Fitting a nanobody to a TRAM domain-containing protein

An isoleucine on a helix near the N terminus stood out in this site, ringed by side chains of the starting nanobody. It belonged to the target, a TRAM domain-containing protein from Natrialbaceae.

Target sequence: MTSIRDLLGESLGIGETYCVRLEECDGTLVAGHPNEASPMDIAVVEGGGRLEKRPPTGPVVVEIIPRVVDGRIAGRVVDTDPDRGA

Starting nanobody: QVQLQESGGGLVQAGGSLRLSCAASERISNILEMGWYRQAPGKEREFVATIHWRGITNYADSVKGRFTISRDNAKNTVYLQMNSLKPEDTAVYYCAAAKVVGGLLVDYWGQGTQVTVSS

Co-folded model of the target and the binder:
């Protein structure tokens, strides 16, 4: 049986990566969640120090972590320039 | 701690309708996802429907087109409208909720309400 907690985790994309454009909101880098089923947006909590600019001018790759911070699902930046070599 | 209380179950003939309600002990704006599960005697509890904080709904294939989940934030209540009921819908229906506690995802369950569909 898949619990409602497990369904929520799937909707939030926990453990998945997404290519997103980050904006700064009250000192926090955030993005809208690409998965329409997600009840919350993404907040970067790790890896933001690798960015050359804040907010970055292009997309970055963020991995979703199983933690919620101030109403957003946590993410870590795992690739700061996914379009490299394109 | 969230307490969930189901109501609206009962006995109904096949083809009939029932509306289940699930009242939450706190504001449902603090609850990321609410939904309904059911368990027939001798079977595993199964997913029926969910509704997310943003209003997006999801349904089990066996109930699509017949059941509708909705919520009323002012009443802290989630509803399951069940139409075109069949004997195989007979089960105890459980309300469930998922929220964040201490930064972690936690789920809560109600005590259940019996739905019996006679042929």
């Amino acid at each position: 049986m898949t619990s409602i907690r497990d369904l929520l985790g799937e909707s939030l994309g926990i453990g998945e990566t997404y290519c997103v454009r980050l904006e700064e909101c009250d000192g926090t880098l955030v993005a809208g969640h690409p998965n329409e089923a997600s009840p919350m947006d993404i907040a970067v909590v790790e890896g933001g120090g690798r960015l050359e600019k804040r907010p970055p001018t292009g997309p970055v790759v963020v991995e979703i972590i199983p933690r919620v911070v101030d109403g957003r699902i946590a993410g870590r930046v795992v690739d700061t320039d996914p379009d490299r070599g394109a | 701690q969230v307490q969930l209380q189901e109501s609206g179950g009962g006995l109904v003939q096949a083809g009939g309708s029932l509306r289940l309600s699930c009242a939450a002990s706190e504001r449902i704006s603090n609850i990321l996802e609410m939904g309904w599960y059911r368990q027939a005697p001798g079977k595993e509890r199964e997913f029926v429907a969910t509704i997310h904080w943003r209003g997006i709904t999801n349904y089990a294939d066996s109930v699509k087109g017949r059941f509708t989940i909705s919520r009323d934030n002012a009443k802290n209540t989630v509803y399951l409208q069940m139409n075109s009921l069949k004997p195989e819908d007979t089960a105890v229906y459980y309300c469930a909720a998922a929220k964040v506690v201490g930064g972690l995802l936690v789920d809560y369950w109600g005590q259940g309400t019996q739905v019996t569909v006679s042929s």

All structures were computer models, and effects on binding were predicted from them rather than measured. Numbering runs sequentially along each chain, not by an antibody scheme. Every mutation was in the binder, and each mutant was compared with its parent, the best design up to that point.

1. L104F and D107H changed CDR3, where L104 grazed target P66 and D107 formed a salt bridge with target R5. Predicted affinity fell sharply, and the mutant could not be placed reliably. Losing the charge pair was a plausible cause, though the mutations were not separated.

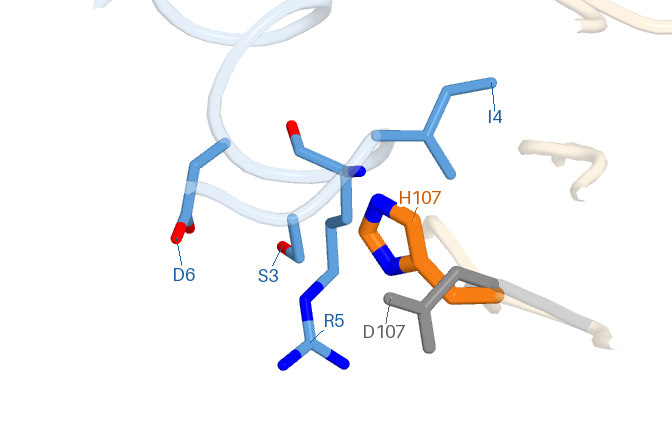
D107H laid onto the parent's pose near target R5, with the old side chain gray, the new orange and target residues blue. These views use one predicted model apiece and draw its polar contacts as dashes; the text counts only contacts that most of the models share.

2. R54Q altered a CDR2 residue lightly touching target P39 and D41, and G103R a CDR3 glycine beside target P66 and R67. The pair was predicted to destabilize the complex severely. No dependable pose emerged to explain this, although arginine may have been too large for the glycine's place.

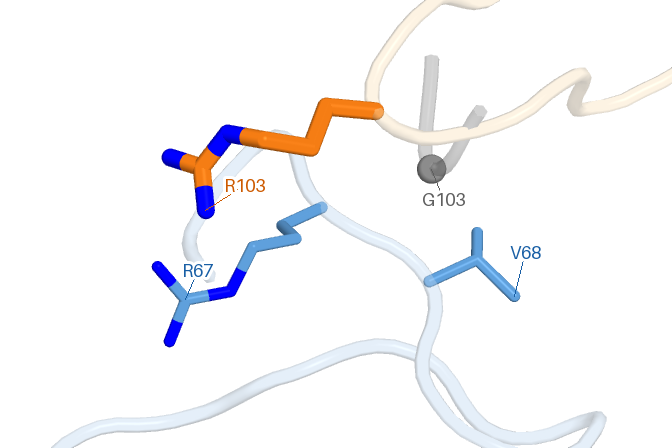
G103R laid onto the parent's pose, with target R67 and V68.

3. E33L replaced a CDR1 glutamate lying against target I4, and W53S a CDR2 tryptophan resting on target P39. Predicted affinity rose greatly, and this mutant became the parent. L33 reached target I4, L7 and L8; S53 only brushed target P39, whose backbone now hydrogen-bonded to binder R54. Leucine probably suited the nonpolar helix face better than a carboxylate, but either mutation could have contributed.

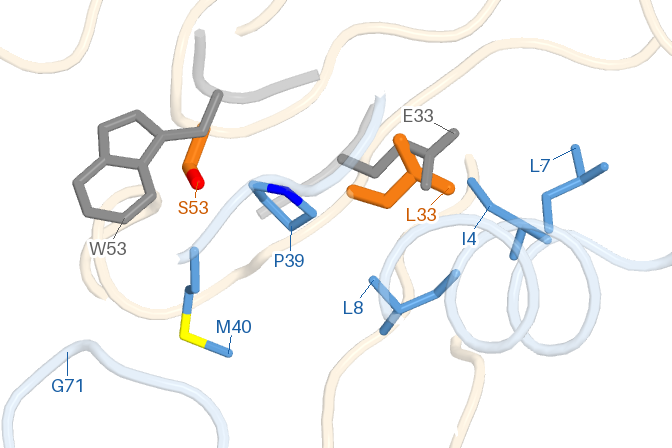
E33L and W53S, with target I4, L7, L8 and P39.

4. H52N exchanged a CDR2 histidine that hydrogen-bonded to the backbone of target A37 and leaned on target P39. The mutant was a better predicted binder and was carried forward. Asparagine kept both contacts, and binder R54 gained a hydrogen bond to the backbone of target S38. The smaller amide perhaps let the loops settle together.

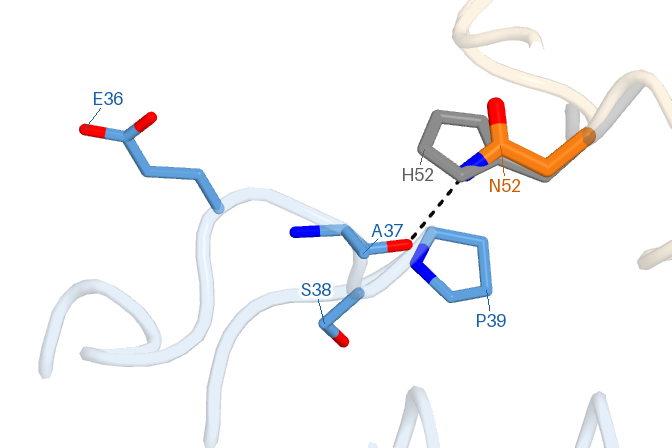
H52N beside target A37, S38 and P39.

5. L105I and V106H changed CDR3 neighbors, the first contacting target L8 and G9, the second skimming target R5. Predicted affinity was about the same, so the parent stayed. I105 lay against target R5 and L8, while H106 remained peripheral. One aliphatic side chain apparently substituted for another.

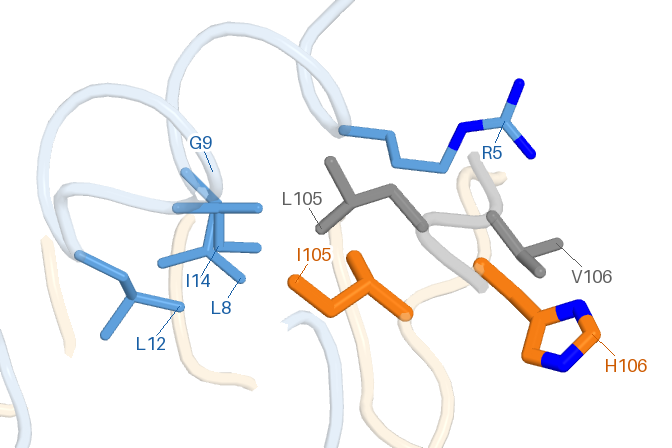
L105I and V106H, with target R5, L8 and G9.

6. V106H was then made alone, at the fringe of target R5. Predicted binding was essentially unchanged, and the mutation was not kept. Histidine made as little contact as valine, which likely explained the tolerance.

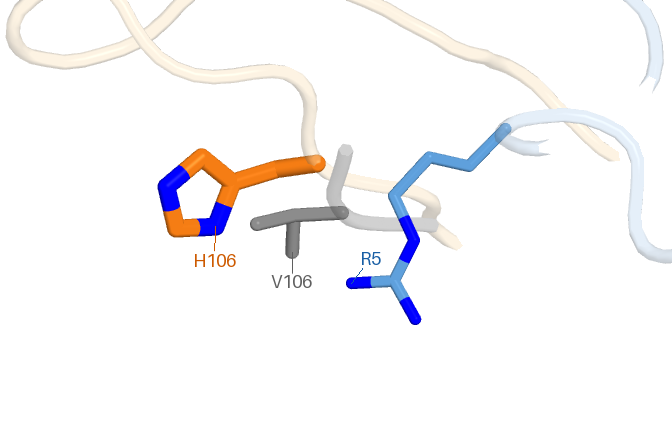
V106H near target R5.

7. N52R replaced the asparagine contacting target A37 and P39, and A98S a CDR3 alanine against target I4, R5 and L8. This mutant was expected to be a much weaker binder. R52 kept the bond to target A37 and added one to target S11, but binder R54 lost its bond to target S38. Either arginine's bulk or the serine hydroxyl beside nonpolar target I4 and L8 could have been responsible.

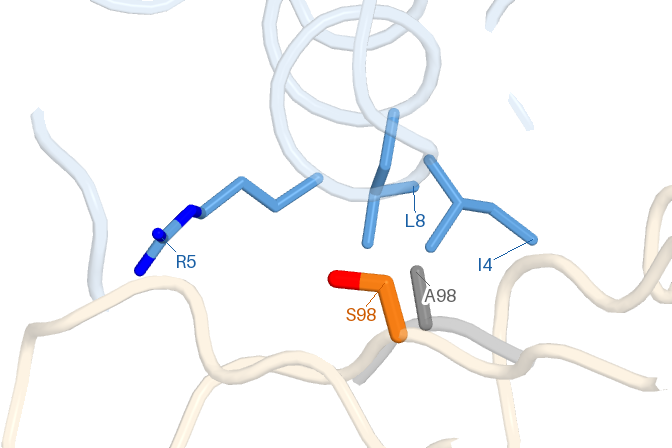
A98S with target I4, R5 and L8.

8. M34N changed a CDR1 methionine that scarcely reached target I4. Predicted affinity held steady, and the parent was retained. Asparagine was just as marginal, suggesting that this side chain did little at the interface.

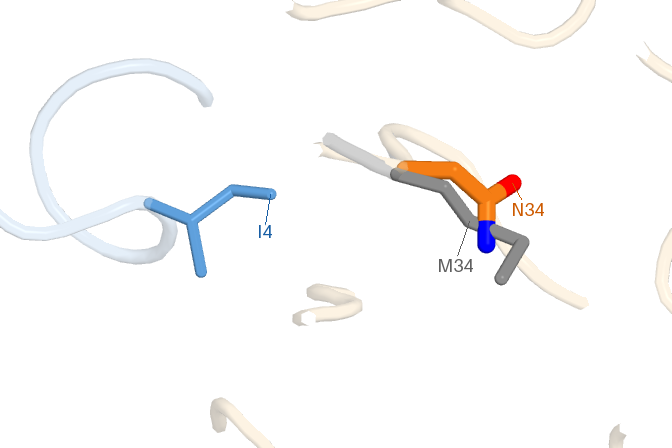
M34N near target I4.

9. L32T replaced a CDR1 leucine resting on target L8 and M40. The mutant was a comparable predicted binder and was not adopted. Threonine kept both contacts and added target P39, so a smaller, partly polar residue seemed adequate.

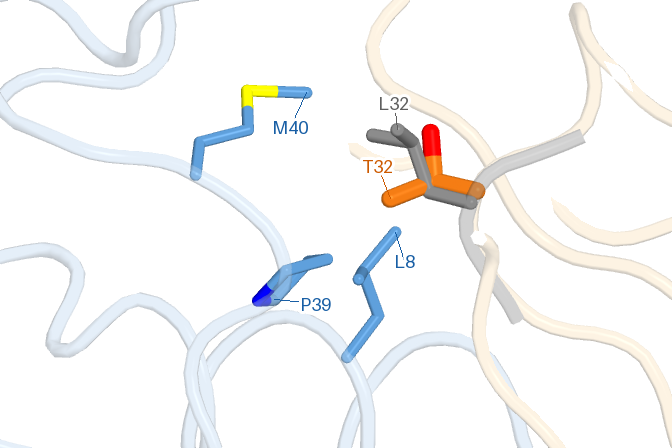
L32T with target L8, P39 and M40.

10. I56V shortened a CDR2 residue that grazed target E36 and A37. It was predicted neither to strengthen nor to weaken binding appreciably, and the parent stood. Valine made the same faint contacts, so the missing methyl group probably mattered little.

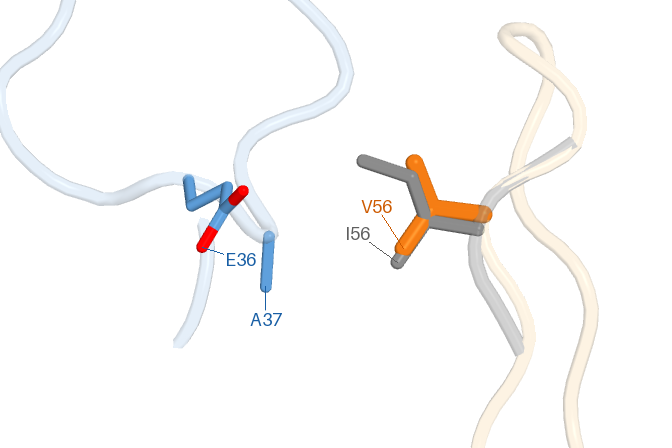
I56V beside target E36 and A37.

11. V100S changed a CDR3 valine against target V68, and D107Q neutralized the aspartate that touched target I4 and paired with target R5. Predicted affinity fell steeply. The pose shifted: Q107 hydrogen-bonded to the backbone of target R5 and L7, and binder L33 lost target I4 and L7, though S100 still met target V68. The lost salt bridge may have helped position the helix.

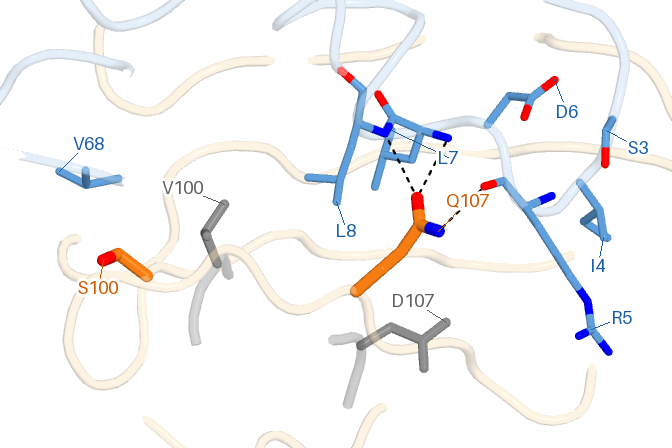
D107Q and V100S, with target R5, L7, L8 and V68.

12. L104G removed a side chain that brushed target P66, and D107K reversed the charge facing target R5. The result was a far poorer predicted binder with no trustworthy pose. Repulsion between lysine and arginine was a likely factor, and glycine may also have loosened CDR3.

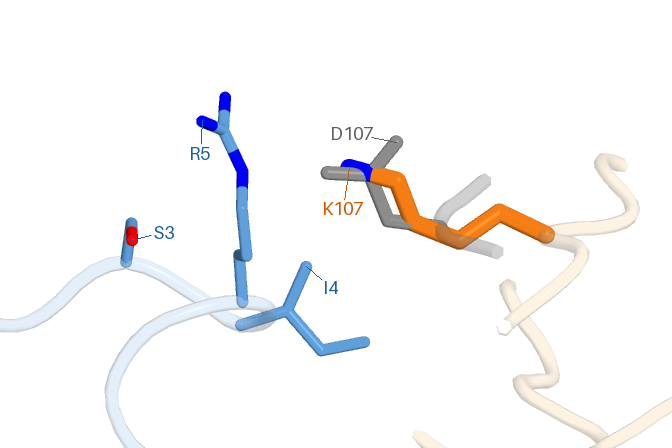
D107K with target S3, I4 and R5.

13. S53W restored tryptophan where serine skimmed target P39, and V100S again changed the valine on target V68. Together they were predicted to weaken binding. W53 hydrogen-bonded to the backbone of target P39, but binder R54 lost its own bond there, and S100 set a hydroxyl against nonpolar target V68. Either could have been costly.

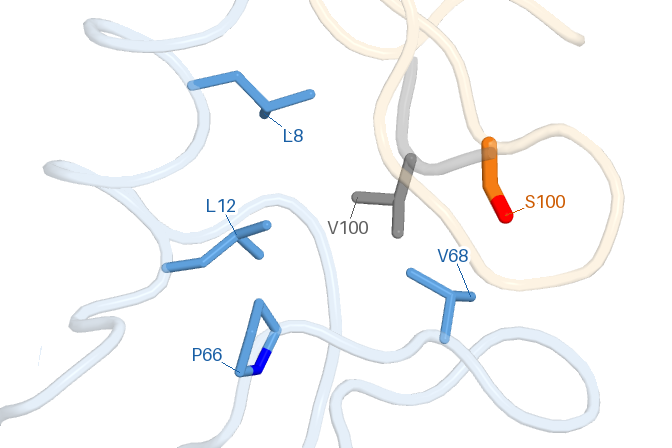
V100S with target L8, L12, P66 and V68.

14. L33W enlarged the leucine covering target I4, L7 and L8. Predicted affinity fell. Tryptophan kept those contacts, reached target A37 and hydrogen-bonded to target S11, yet binder Y37 lost target M1 and binder F47 lost target L7. The large ring seemed to gain contacts at its neighbors' expense.

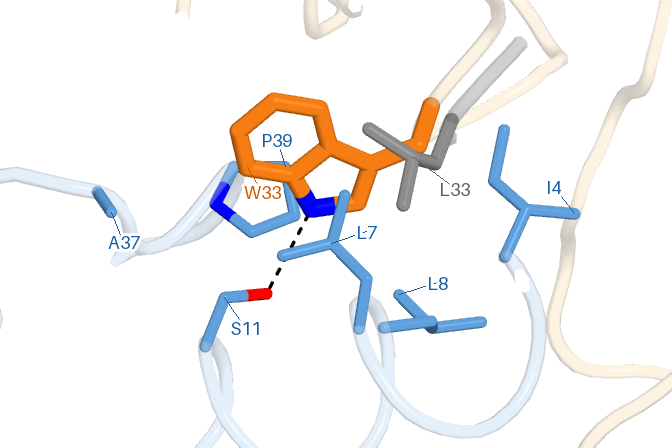
L33W among target I4, L7, L8, S11 and A37.

15. D107W, made alone, replaced the aspartate touching target I4 and salt-bridged to target R5. It was predicted to destabilize the complex greatly, and no reliable pose was found. This tied a loss to binder position 107 itself, although missing charge and added bulk were both possible causes.

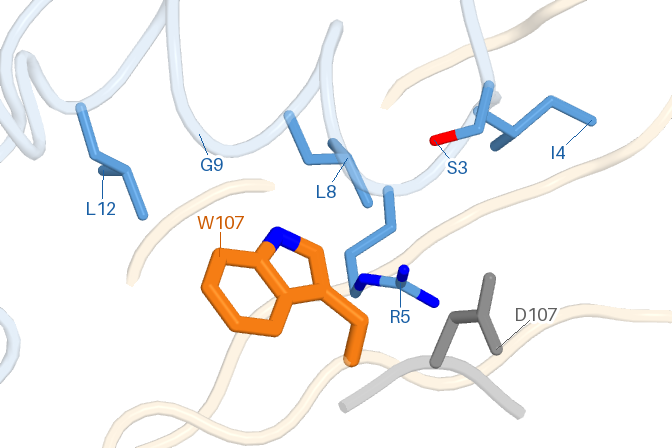
D107W with target I4, R5 and L8.

16. G35M added a side chain where a CDR1 glycine hardly touched target I4. A much weaker binder was predicted. Methionine contacted target I4 and L7, while binder Y37 and T50 both lost target I4. Glycine had probably left the room that this isoleucine needed.

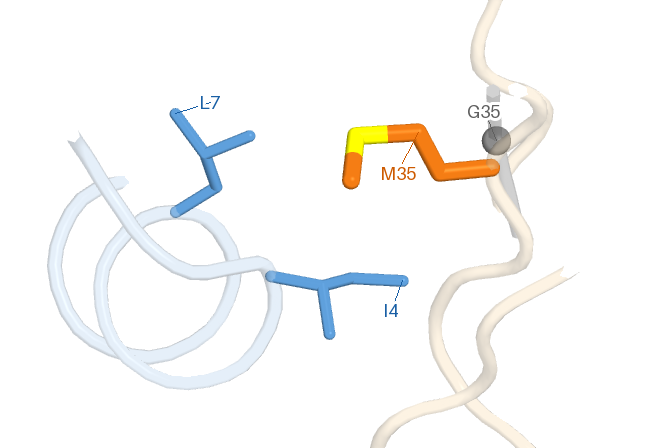
G35M against target I4 and L7.

17. V100A trimmed the valine on target V68, and L105I reshaped the leucine on target L8 and G9. The pair was predicted to stabilize the complex and gave the new parent. A100 still touched target V68, I105 met target R5 and L8, and binder G103 and Y37 gained hydrogen bonds to the backbone of target V68 and S3, respectively. Both bonds had appeared in mutant 5 without benefit, so the contacts did not fully explain the gain; V100A may have mattered, but was never tried alone.

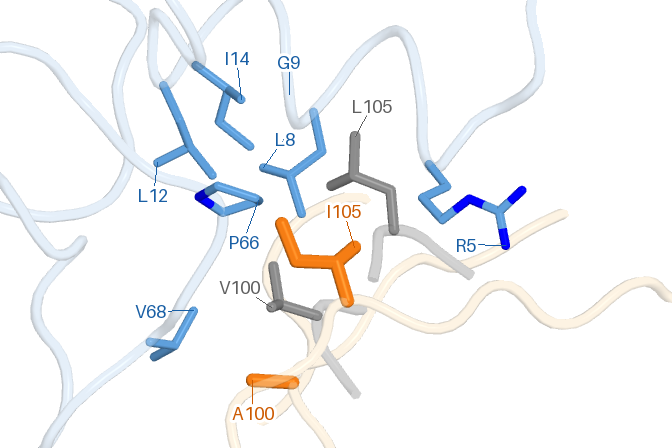
L105I and V100A, with target R5, L8 and V68.

18. A98L enlarged the alanine against target I4 and L8, and D107V replaced the aspartate, which in this parent lay against target R5 without a modelled salt bridge. Predicted affinity fell heavily. L98 kept the alanine's partners, V107 made only glancing contact, and binder L33 lost target L7. Crowding, loss of the negative charge, or both were plausible reasons.

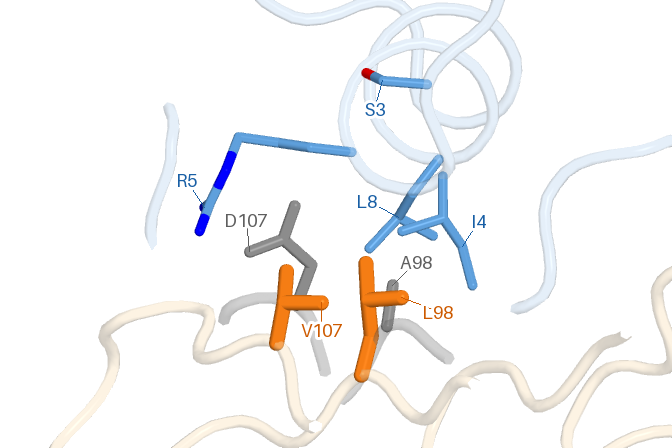
A98L and D107V, with target I4, R5 and L8.

The best design was mutant 17, which carried E33L, H52N, W53S, V100A and L105I. It was expected to be a far stronger binder than the starting nanobody, and its interface was modelled with confidence.

Final sequence: QVQLQESGGGLVQAGGSLRLSCAASERISNILLMGWYRQAPGKEREFVATINSRGITNYADSVKGRFTISRDNAKNTVYLQMNSLKPEDTAVYYCAAAKAVGGLIVDYWGQGTQVTVSS

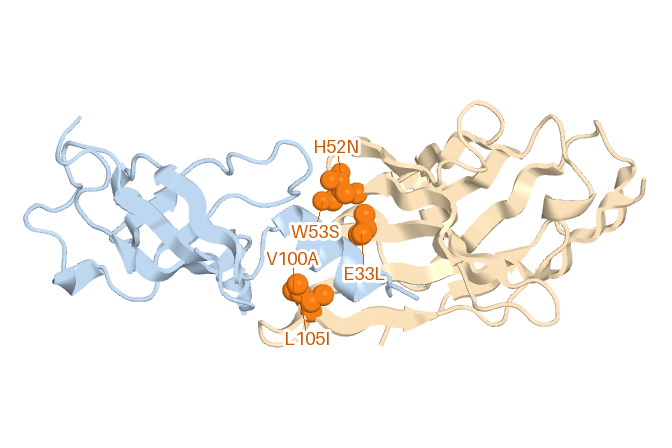
The whole final complex, with the target pale blue, the binder pale orange and side chains that differ from the start as orange spheres.

The predictions favored a nonpolar cradle for target I4, L7 and L8: leucine at binder position 33, an aliphatic residue at 105, and small residues at 35 and 98. Framework Y37 and F47, never mutated, completed it. They also favored a compact hydrogen-bonding residue at binder 52, with S53 and R54, along the target loop from A37 to D41, and a small nonpolar residue at binder 100, with G103, against target V68.

Aspartate was preferred at binder 107, facing target R5. Every mutant lacking it was a far poorer predicted binder, although only one changed it alone. Binder positions 32, 34, 56 and 106 tolerated the substitutions tried. The models argued against bulk at binder 33 or 35, even when it added contacts, and less certainly against serine at 98 or 100 and arginine at 52 or 103.